A histidine in a loop of the target, a RAMA domain-containing protein from Streptomyces sp. ADI95-16, sits at the heart of this site, held between the VH and VL chains of an antibody Fv. All structures and binding outcomes here are computed predictions, not measurements.

Target: MAGHAITVDDEVFERLQREAQPLVDTPNSVLRRILNMDGPSGGGQRRRKPSLAPLLAKGLVSPGQRLTWQRRHLGVTYAAQVTEEGRLRLEDGAVCDSPSGACEAAARCKINGWDVWCTDDGTPLADLRARV

Starting design: VH: EVKLEESGGGLVQPGGSMKLSCVASGFTFKNYGINWVRQSPEKGLEWVAEIEVYGKSVVTYYAESVKGRFTISSDKSKRSVYLQMNNLRAEDTGIYFCSLGDKHFAYWGQGTLVTVSS VL: QAVVTQESALTTSPGETVTLTCRSSTGAVTTSNNANWVQEKPDHLFTGLIGGTSTRYPGVPARFSGSLIGDKAALTITGAQTDDEAIYFCALLDGEQLVFGGGTKLTVL

Computed backbone of the complex, before any changes:
């Protein structure tokens, strides 16, 4: 994964620190949010509701919680974190409104993300949703 | 103990169709992958297809030699995976195995023979 | 389209260490090729040994190990036993395709 380095002054850096959620944000994810570049939902005139919000409300997931999707055939694992609003933040900083949107963004794969994104103990999100 | 059992093989004419079954038991995985692999004297072992099962959702993969002719599917309630083979050719002749594993080929069945001959 | 090449035959003796190799025509084998090692015994009895380059499957004896050596995947049998006499296949992931080698016949005398 290629990136770019930039130099910012102290005022800009302090603003990034104020906007960042500890252990959740990267500098890139904060910038994407400030610039309205977050995920598939960030560019549209309509905002979709955060799909994981009901799970957060029931305490079935927590902000910053890691979710993974293991693609066994390819030997890769995609990762995301639950945001405070109930969205999925991918490793590249993209914020997705839904588990299925996260699959398309991470892997260009159209699949029901509720079936594939799992907690660390291997519980798929669909099982957690059934408890809401 | 994981067990796999293939069935459905037999004699079929070129251009014909056949459906193979793989019954899997002895595991409690919610998410799993099952492959079909075939063996022939001419080509040795050849991977055919894989299905990754994620609850009610699946992702499938096919060898280039069978893409468009073969369809892999699953029925979780019957702990079964199927291989629908259409427009069969002589080069599809072989012993077909299903194999299960997180890294592809851990557990194997006994195989079912498919003969495509006029 | 990768061609996966293995030694056609190797001979060893009980107690010796033997290494089988698995090469790809498209370049060096890496962990992204997810090397698998599979054992075939008479009457088409297949058993998985190693997946993901070096991960032993459950129940596989510790004498079997997988690694990368130079540009190849390798299966090492440390302290070979007479019942290790078998045909050993490797498989490599090339894109979305899984490709088997031709197999190595291991003789233990």

Numbering runs sequentially along each chain. Binder residues carry VH or VL, and the rest, like that histidine, H73, are the target's.

## Mutant 1

VH N31 hydrogen-bonds through its backbone to R72, VH D102 forms a salt bridge with R72, and VH Y54 rests against W69, D115 and V116 while bonding to Q70's backbone. Could VH N31K, Y54S and D102K cost the binder some grip?

Yes, the predicted grip loosens sharply, and no reliable pose emerges. Plausibly the lysines repel R72, while serine cannot fill the aromatic ring's place.

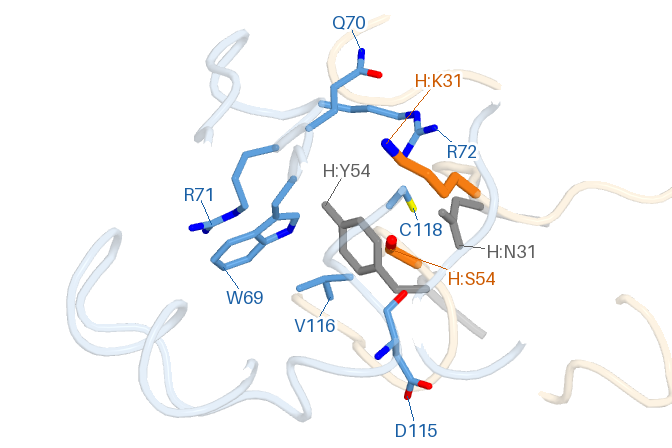
VH Y54S and N31K laid onto the earlier pose, old side chains gray and new orange, with target W69, Q70, R71, R72 and D115 in blue. Here and below, any dashes link polar atoms that lie close in one sampled model; the text goes by what most predictions agree on, which may be fewer bonds.

## Mutant 2

VH N31 and D102 both engage R72, so if I introduce VH N31L and D102E, does binding go down?

No, predicted binding holds about steady, and the starting design stays. Glutamate keeps the salt bridge and, with VH Y32, leans on R72. This may offset losing the VH N31 bond and the bridge from VH K30 to D127.

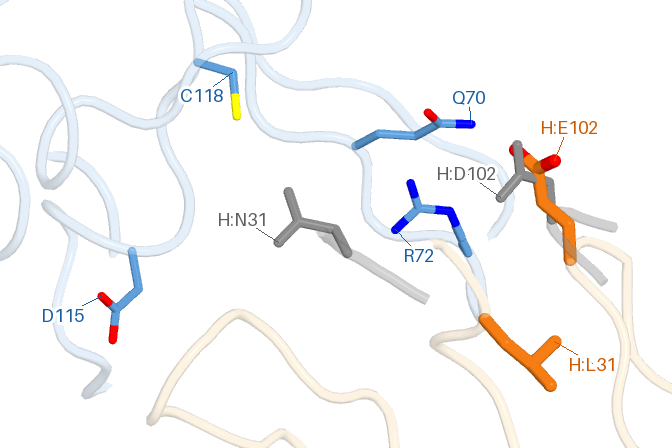
VH D102E and N31L with target Q70, R72, D115 and C118.

## Mutant 3

In CDR-L3, VL L93 lies against H73 and L74, and VL G95 grazes L74. Do VL L93D and G95R weaken the interaction?

Yes, they weaken the modelled interaction. Aspartate only brushes H73, and arginine finds no lasting partner. A short, charged side chain probably makes a poor neighbour for hydrophobic L74.

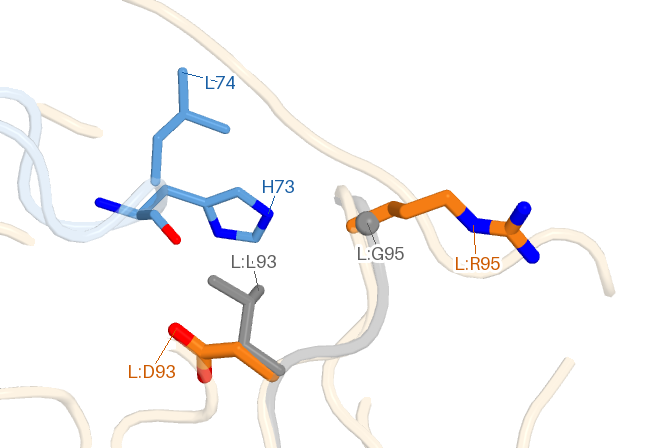
VL L93D and G95R with target H73 and L74.

## Mutant 4

VH V59 in CDR-H2 skims R71 and I111, while VL L93 supports H73 and L74. Could VH V59Y and VL L93M loosen the grip?

Yes, the computed grip is far looser. Without a trustworthy pose, contacts cannot explain why, though the bulky tyrosine may crowd the interface.

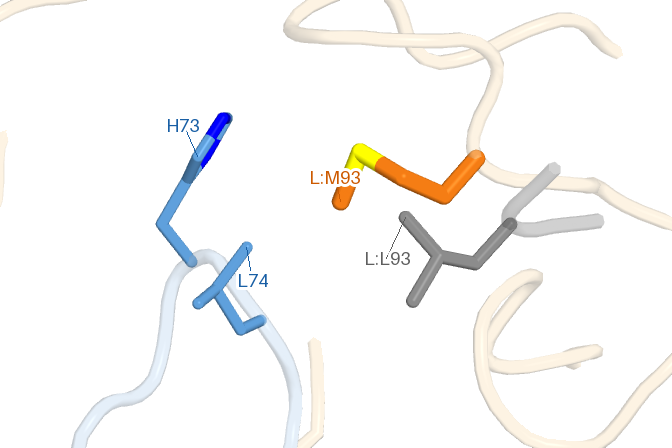
VL L93M with target H73 and L74.

## Mutant 5

VH N31 bonds to R72, VH Y54 covers W69, D115 and V116, and VL L93 meets H73 and L74. If I introduce VH N31L, VH Y54S and VL L93S, does binding go down?

Yes, predicted binding drops steeply, leaving the pose uncertain. Since VH N31L is tolerated in mutant 2, suspicion falls on the serines, which both remove hydrophobic surface.

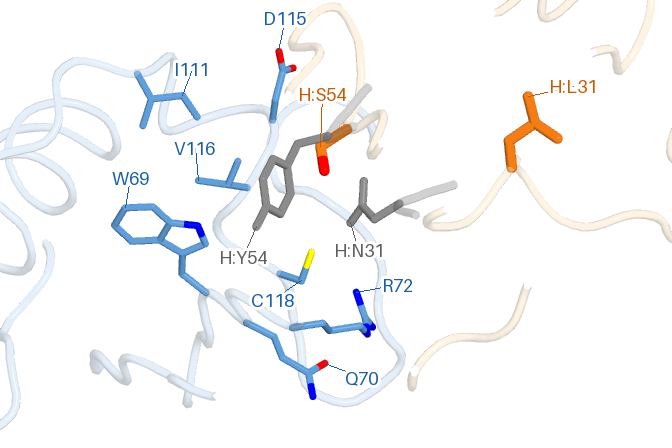
VH Y54S and N31L with target W69, Q70, R72, D115 and V116.

## Mutant 6

VH Y54 sits against W69, D115 and V116, VH K56 brushes D115, and VL N34 bonds to L74's backbone. Do VH Y54R, VH K56R and VL N34S weaken the interaction?

Yes, the modelled interaction is much weaker, with no dependable placement. Flexible, charged arginine may replace tyrosine poorly, and serine may fall short of L74.

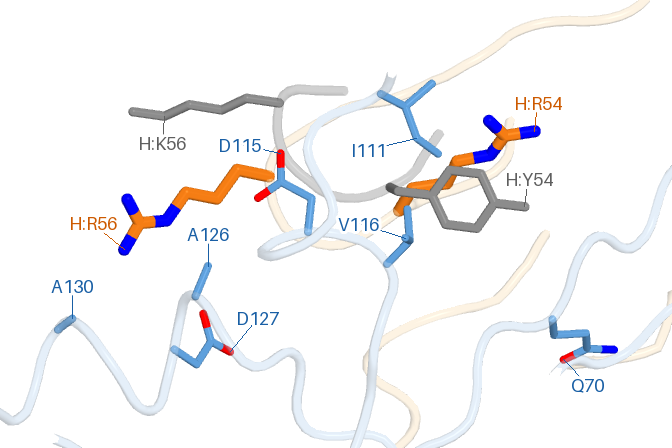
VH Y54R and K56R with target Q70, I111, D115, V116 and D127.

## Mutant 7

VH K56 lightly touches D115, while VH S57 nestles against I111 and D115, bonding to the latter through backbone and side chain. Could VH K56T and S57Y cost some grip?

Yes, the predicted grip loosens. Threonine still grazes D115. Tyrosine keeps the packing but loses the hydrogen bonds, and VH E52 and Y61 lose their bonds to R71, suggesting that the larger ring shifts the loop.

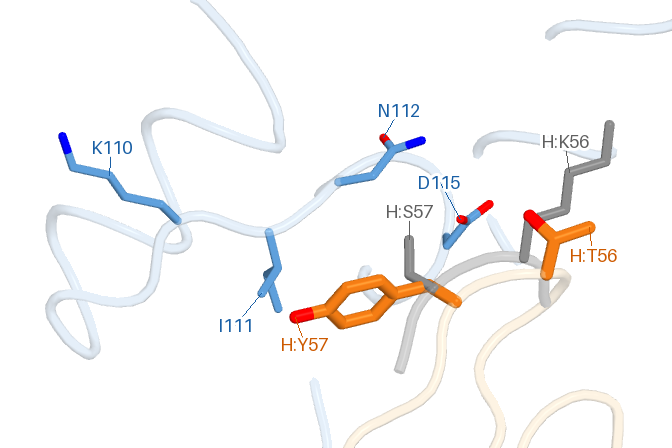
VH S57Y and K56T with target K110, I111, N112 and D115.

## Mutant 8

VH K30 in CDR-H1 lies against P124 and pairs with D127, while VH V53 has no stable target contact. If I introduce VH K30R and V53I, does binding go down?

No, predicted binding goes up, and both changes enter the best design so far. Arginine keeps lysine's contacts, isoleucine stays off the target, and VH Y54 gains a hydrogen bond to W69. Arginine may pair better with D127, or isoleucine may steady the neighbouring tyrosine.

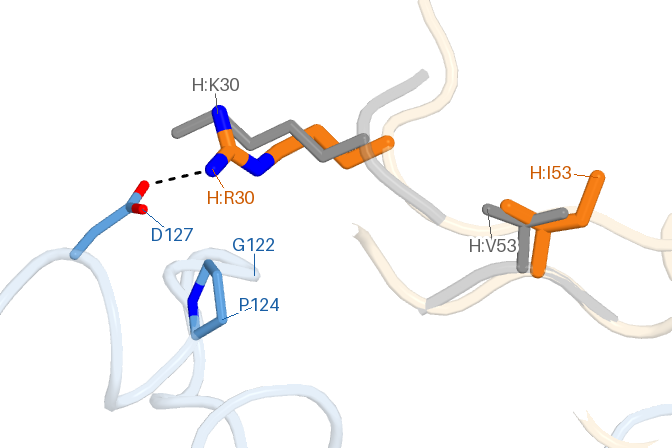
VH K30R and V53I with target G122, P124 and D127.

## Mutant 9

VH Y32 grazes R72, VH D102 bridges to it, and VL L93 presses on H73 and L74. Do VH Y32T, VH D102E and VL L93W weaken the interaction?

Yes, the computed interaction weakens greatly. Threonine makes no lasting contact, glutamate and tryptophan merely skim their partners, and VL E96 loses its backbone bond to H73. As glutamate is tolerated in mutant 2, tryptophan's bulk or the missing tyrosine seems the likelier cause.

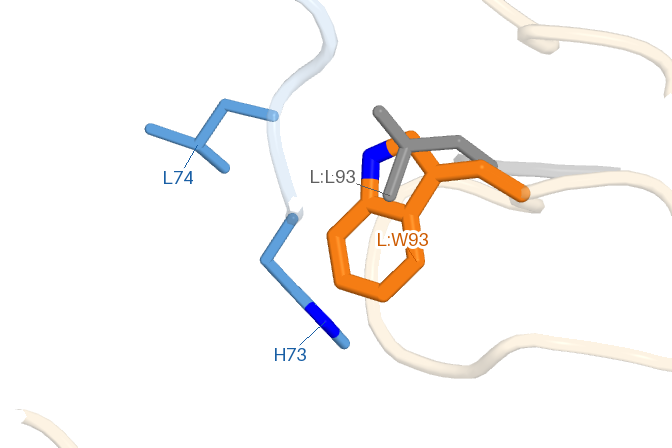
VL L93W with target H73 and L74.

## Mutant 10

In the best design so far, VH N31 only brushes R72 and C118, VH V58 grazes I111, and VL T55 has no steady partner. Could VH N31Q, VH V58T and VL T55N cost some grip?

No, the predicted grip tightens, and all three carry forward. Glutamine bonds to D115's backbone, while the other two add no contacts. VH D102 now also lies against R72, though VH R30 stops resting on P124. Glutamine's longer reach is a plausible explanation, but is not tested alone.

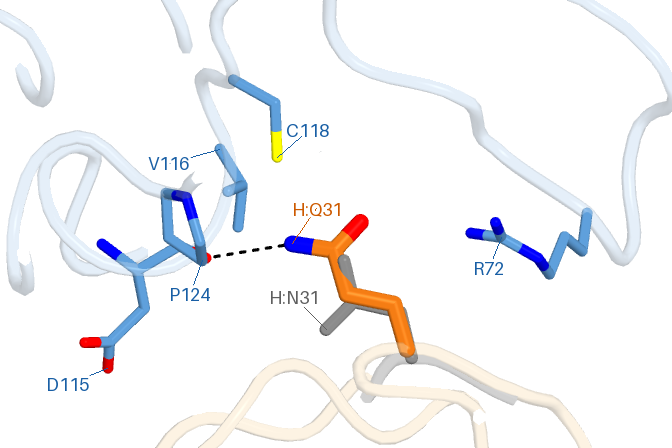
VH N31Q with target R72, D115, V116, C118 and P124.

## Mutant 11

VH R30 and D102 form salt bridges with D127 and R72 respectively, so if I introduce VH R30N and D102S, does binding go down?

Yes, it is predicted to drop. Both bridges vanish, and serine scarcely reaches R72. New backbone bonds from VH N30 and Q31 to R72 apparently cannot replace the paired charges.

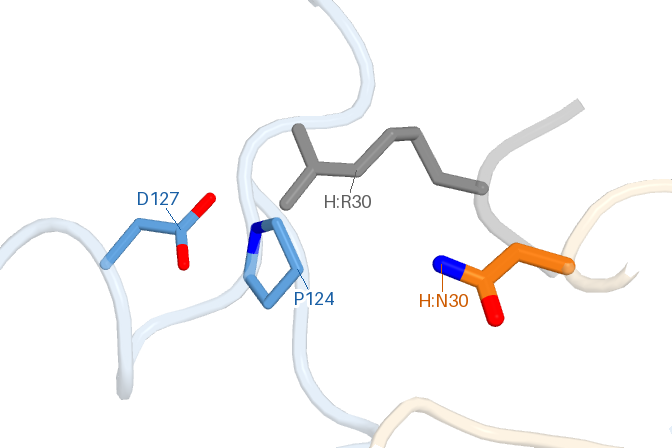
VH R30N with target P124 and D127.

## Mutant 12

VH F29 and I34 make no sustained target contact, and VL G95 skims L74. Do VH F29L, VH I34L and VL G95N weaken the interaction?

No, the modelled interaction is essentially unaffected, and the changes are not kept. None of the new residues engages the target steadily. VH H104 gains a bond to R72's backbone and VL E96 settles against L74, perhaps balancing the lost bond from VL N34 to L74.

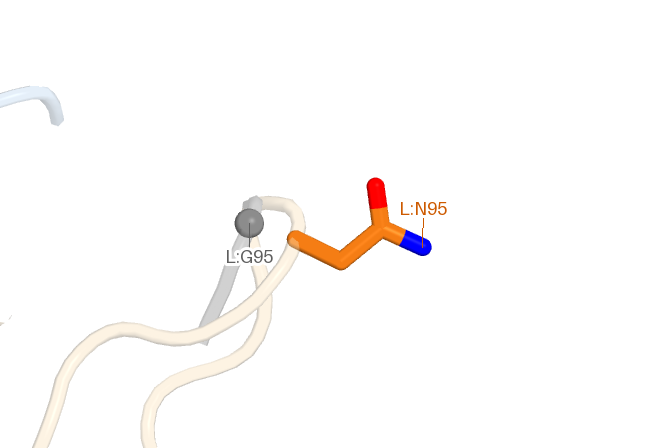
VL G95N, with no target residue near enough to draw.

## Mutant 13

VH E52 bridges to R71, bonds to the backbone of R72 and H73, and rests on H73. VH V59 grazes R71 and I111, and VL E96 bonds through its backbone to H73. Could VH E52N, VH V59E and VL E96H loosen the grip?

Yes, the predicted grip loosens. Histidine keeps the backbone bond and the new glutamate bridges to R71, but asparagine only brushes R72 and H73, and VH Y54 loses W69. Moving the charge seemingly cannot replace the hold on the target's backbone.

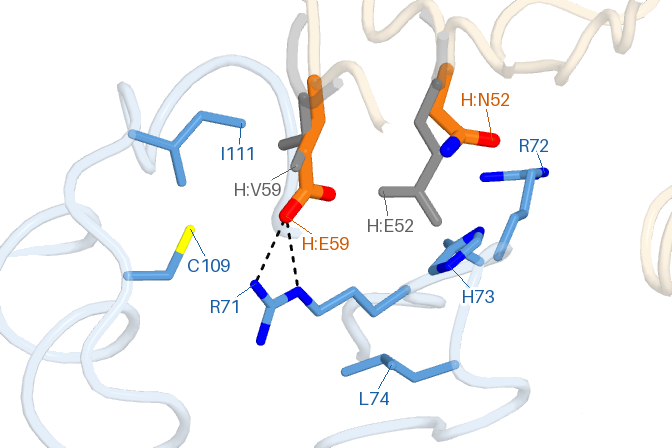
VH E52N and V59E with target R71, R72, H73 and I111.

## Mutant 14

VH V59 skims R71 and I111, VL L93 supports H73 and L74, and VL E96's backbone bonds to H73. If I introduce VH V59T, VL L93W and VL E96S, does binding go down?

Yes, computed binding falls sharply, and the pose is unresolved. Tryptophan also appears in mutant 9, hinting that it is too large here.

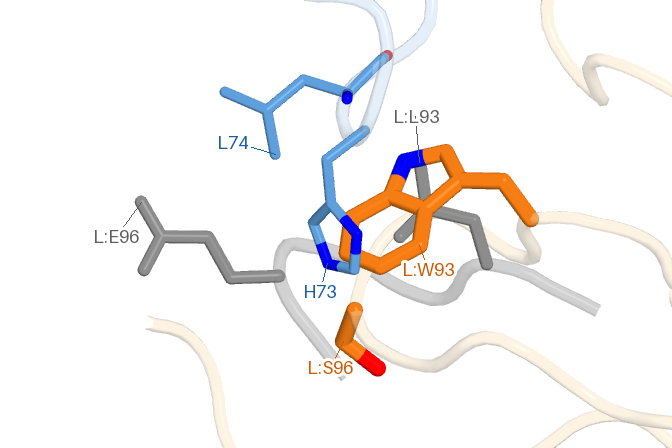
VL L93W and E96S with target H73 and L74.

## Mutant 15

VH Y32 grazes R72, VH V59 brushes R71 and I111, and VH Y54 engages W69, Q70, D115 and V116. Do VH Y32S, Y54G and V59L weaken the interaction?

Yes, they greatly weaken the predicted interaction. Serine still grazes R72 and leucine fits against R71, C109 and I111, but glycine retains only faint contact with D115 and V116. Losing the ring probably outweighs the new packing.

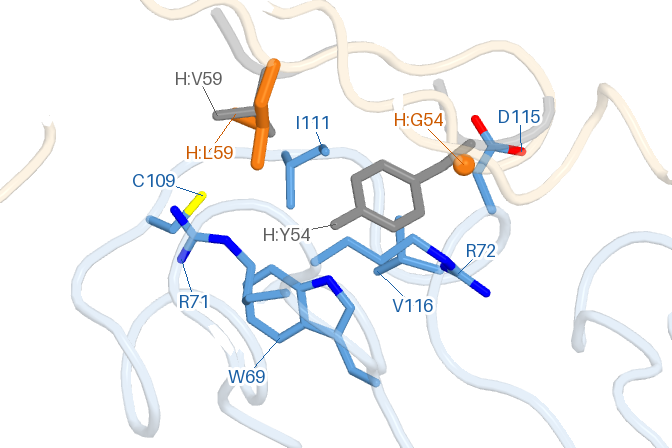
VH Y54G and V59L with target W69, R71, I111, D115 and V116.

## What the target wants

The best design overall is mutant 10, carrying VH K30R, N31Q, V53I and V58T with VL T55N. It is predicted to bind far better than the start, with a confidently modelled interface.

Final design: VH: EVKLEESGGGLVQPGGSMKLSCVASGFTFRQYGINWVRQSPEKGLEWVAEIEIYGKSTVTYYAESVKGRFTISSDKSKRSVYLQMNNLRAEDTGIYFCSLGDKHFAYWGQGTLVTVSS VL: QAVVTQESALTTSPGETVTLTCRSSTGAVTTSNNANWVQEKPDHLFTGLIGGTSNRYPGVPARFSGSLIGDKAALTITGAQTDDEAIYFCALLDGEQLVFGGGTKLTVL

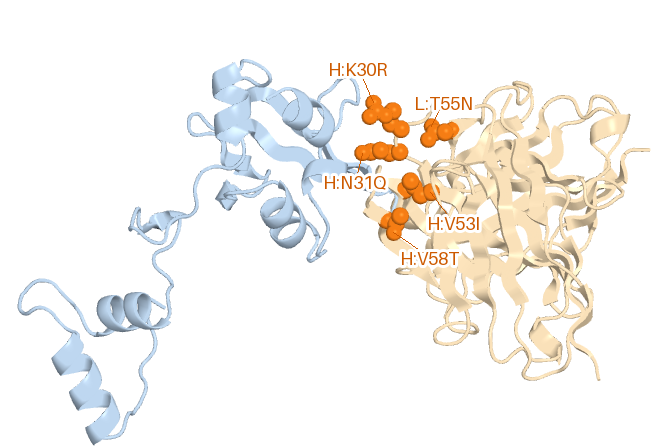
The final complex, target pale blue and binder pale orange, with side chains that differ from the start as orange spheres.

The predictions favor enclosing H73 with VH W47, E50, Y61 and H104 and with VL L93 and L98. They favor acids at VH 52 and 102 facing R71 and R72, and a positive charge at VH 30 facing D127. Around D115, they favor tyrosine at VH 54, a small hydrogen-bonding serine at VH 57 and, tentatively, glutamine at VH 31.

They argue against removing those acids, enlarging VH S57, or replacing VH Y54 or VL L93. Every mutant doing so fares worse, although each carries several changes, so the role of any single position remains an inference.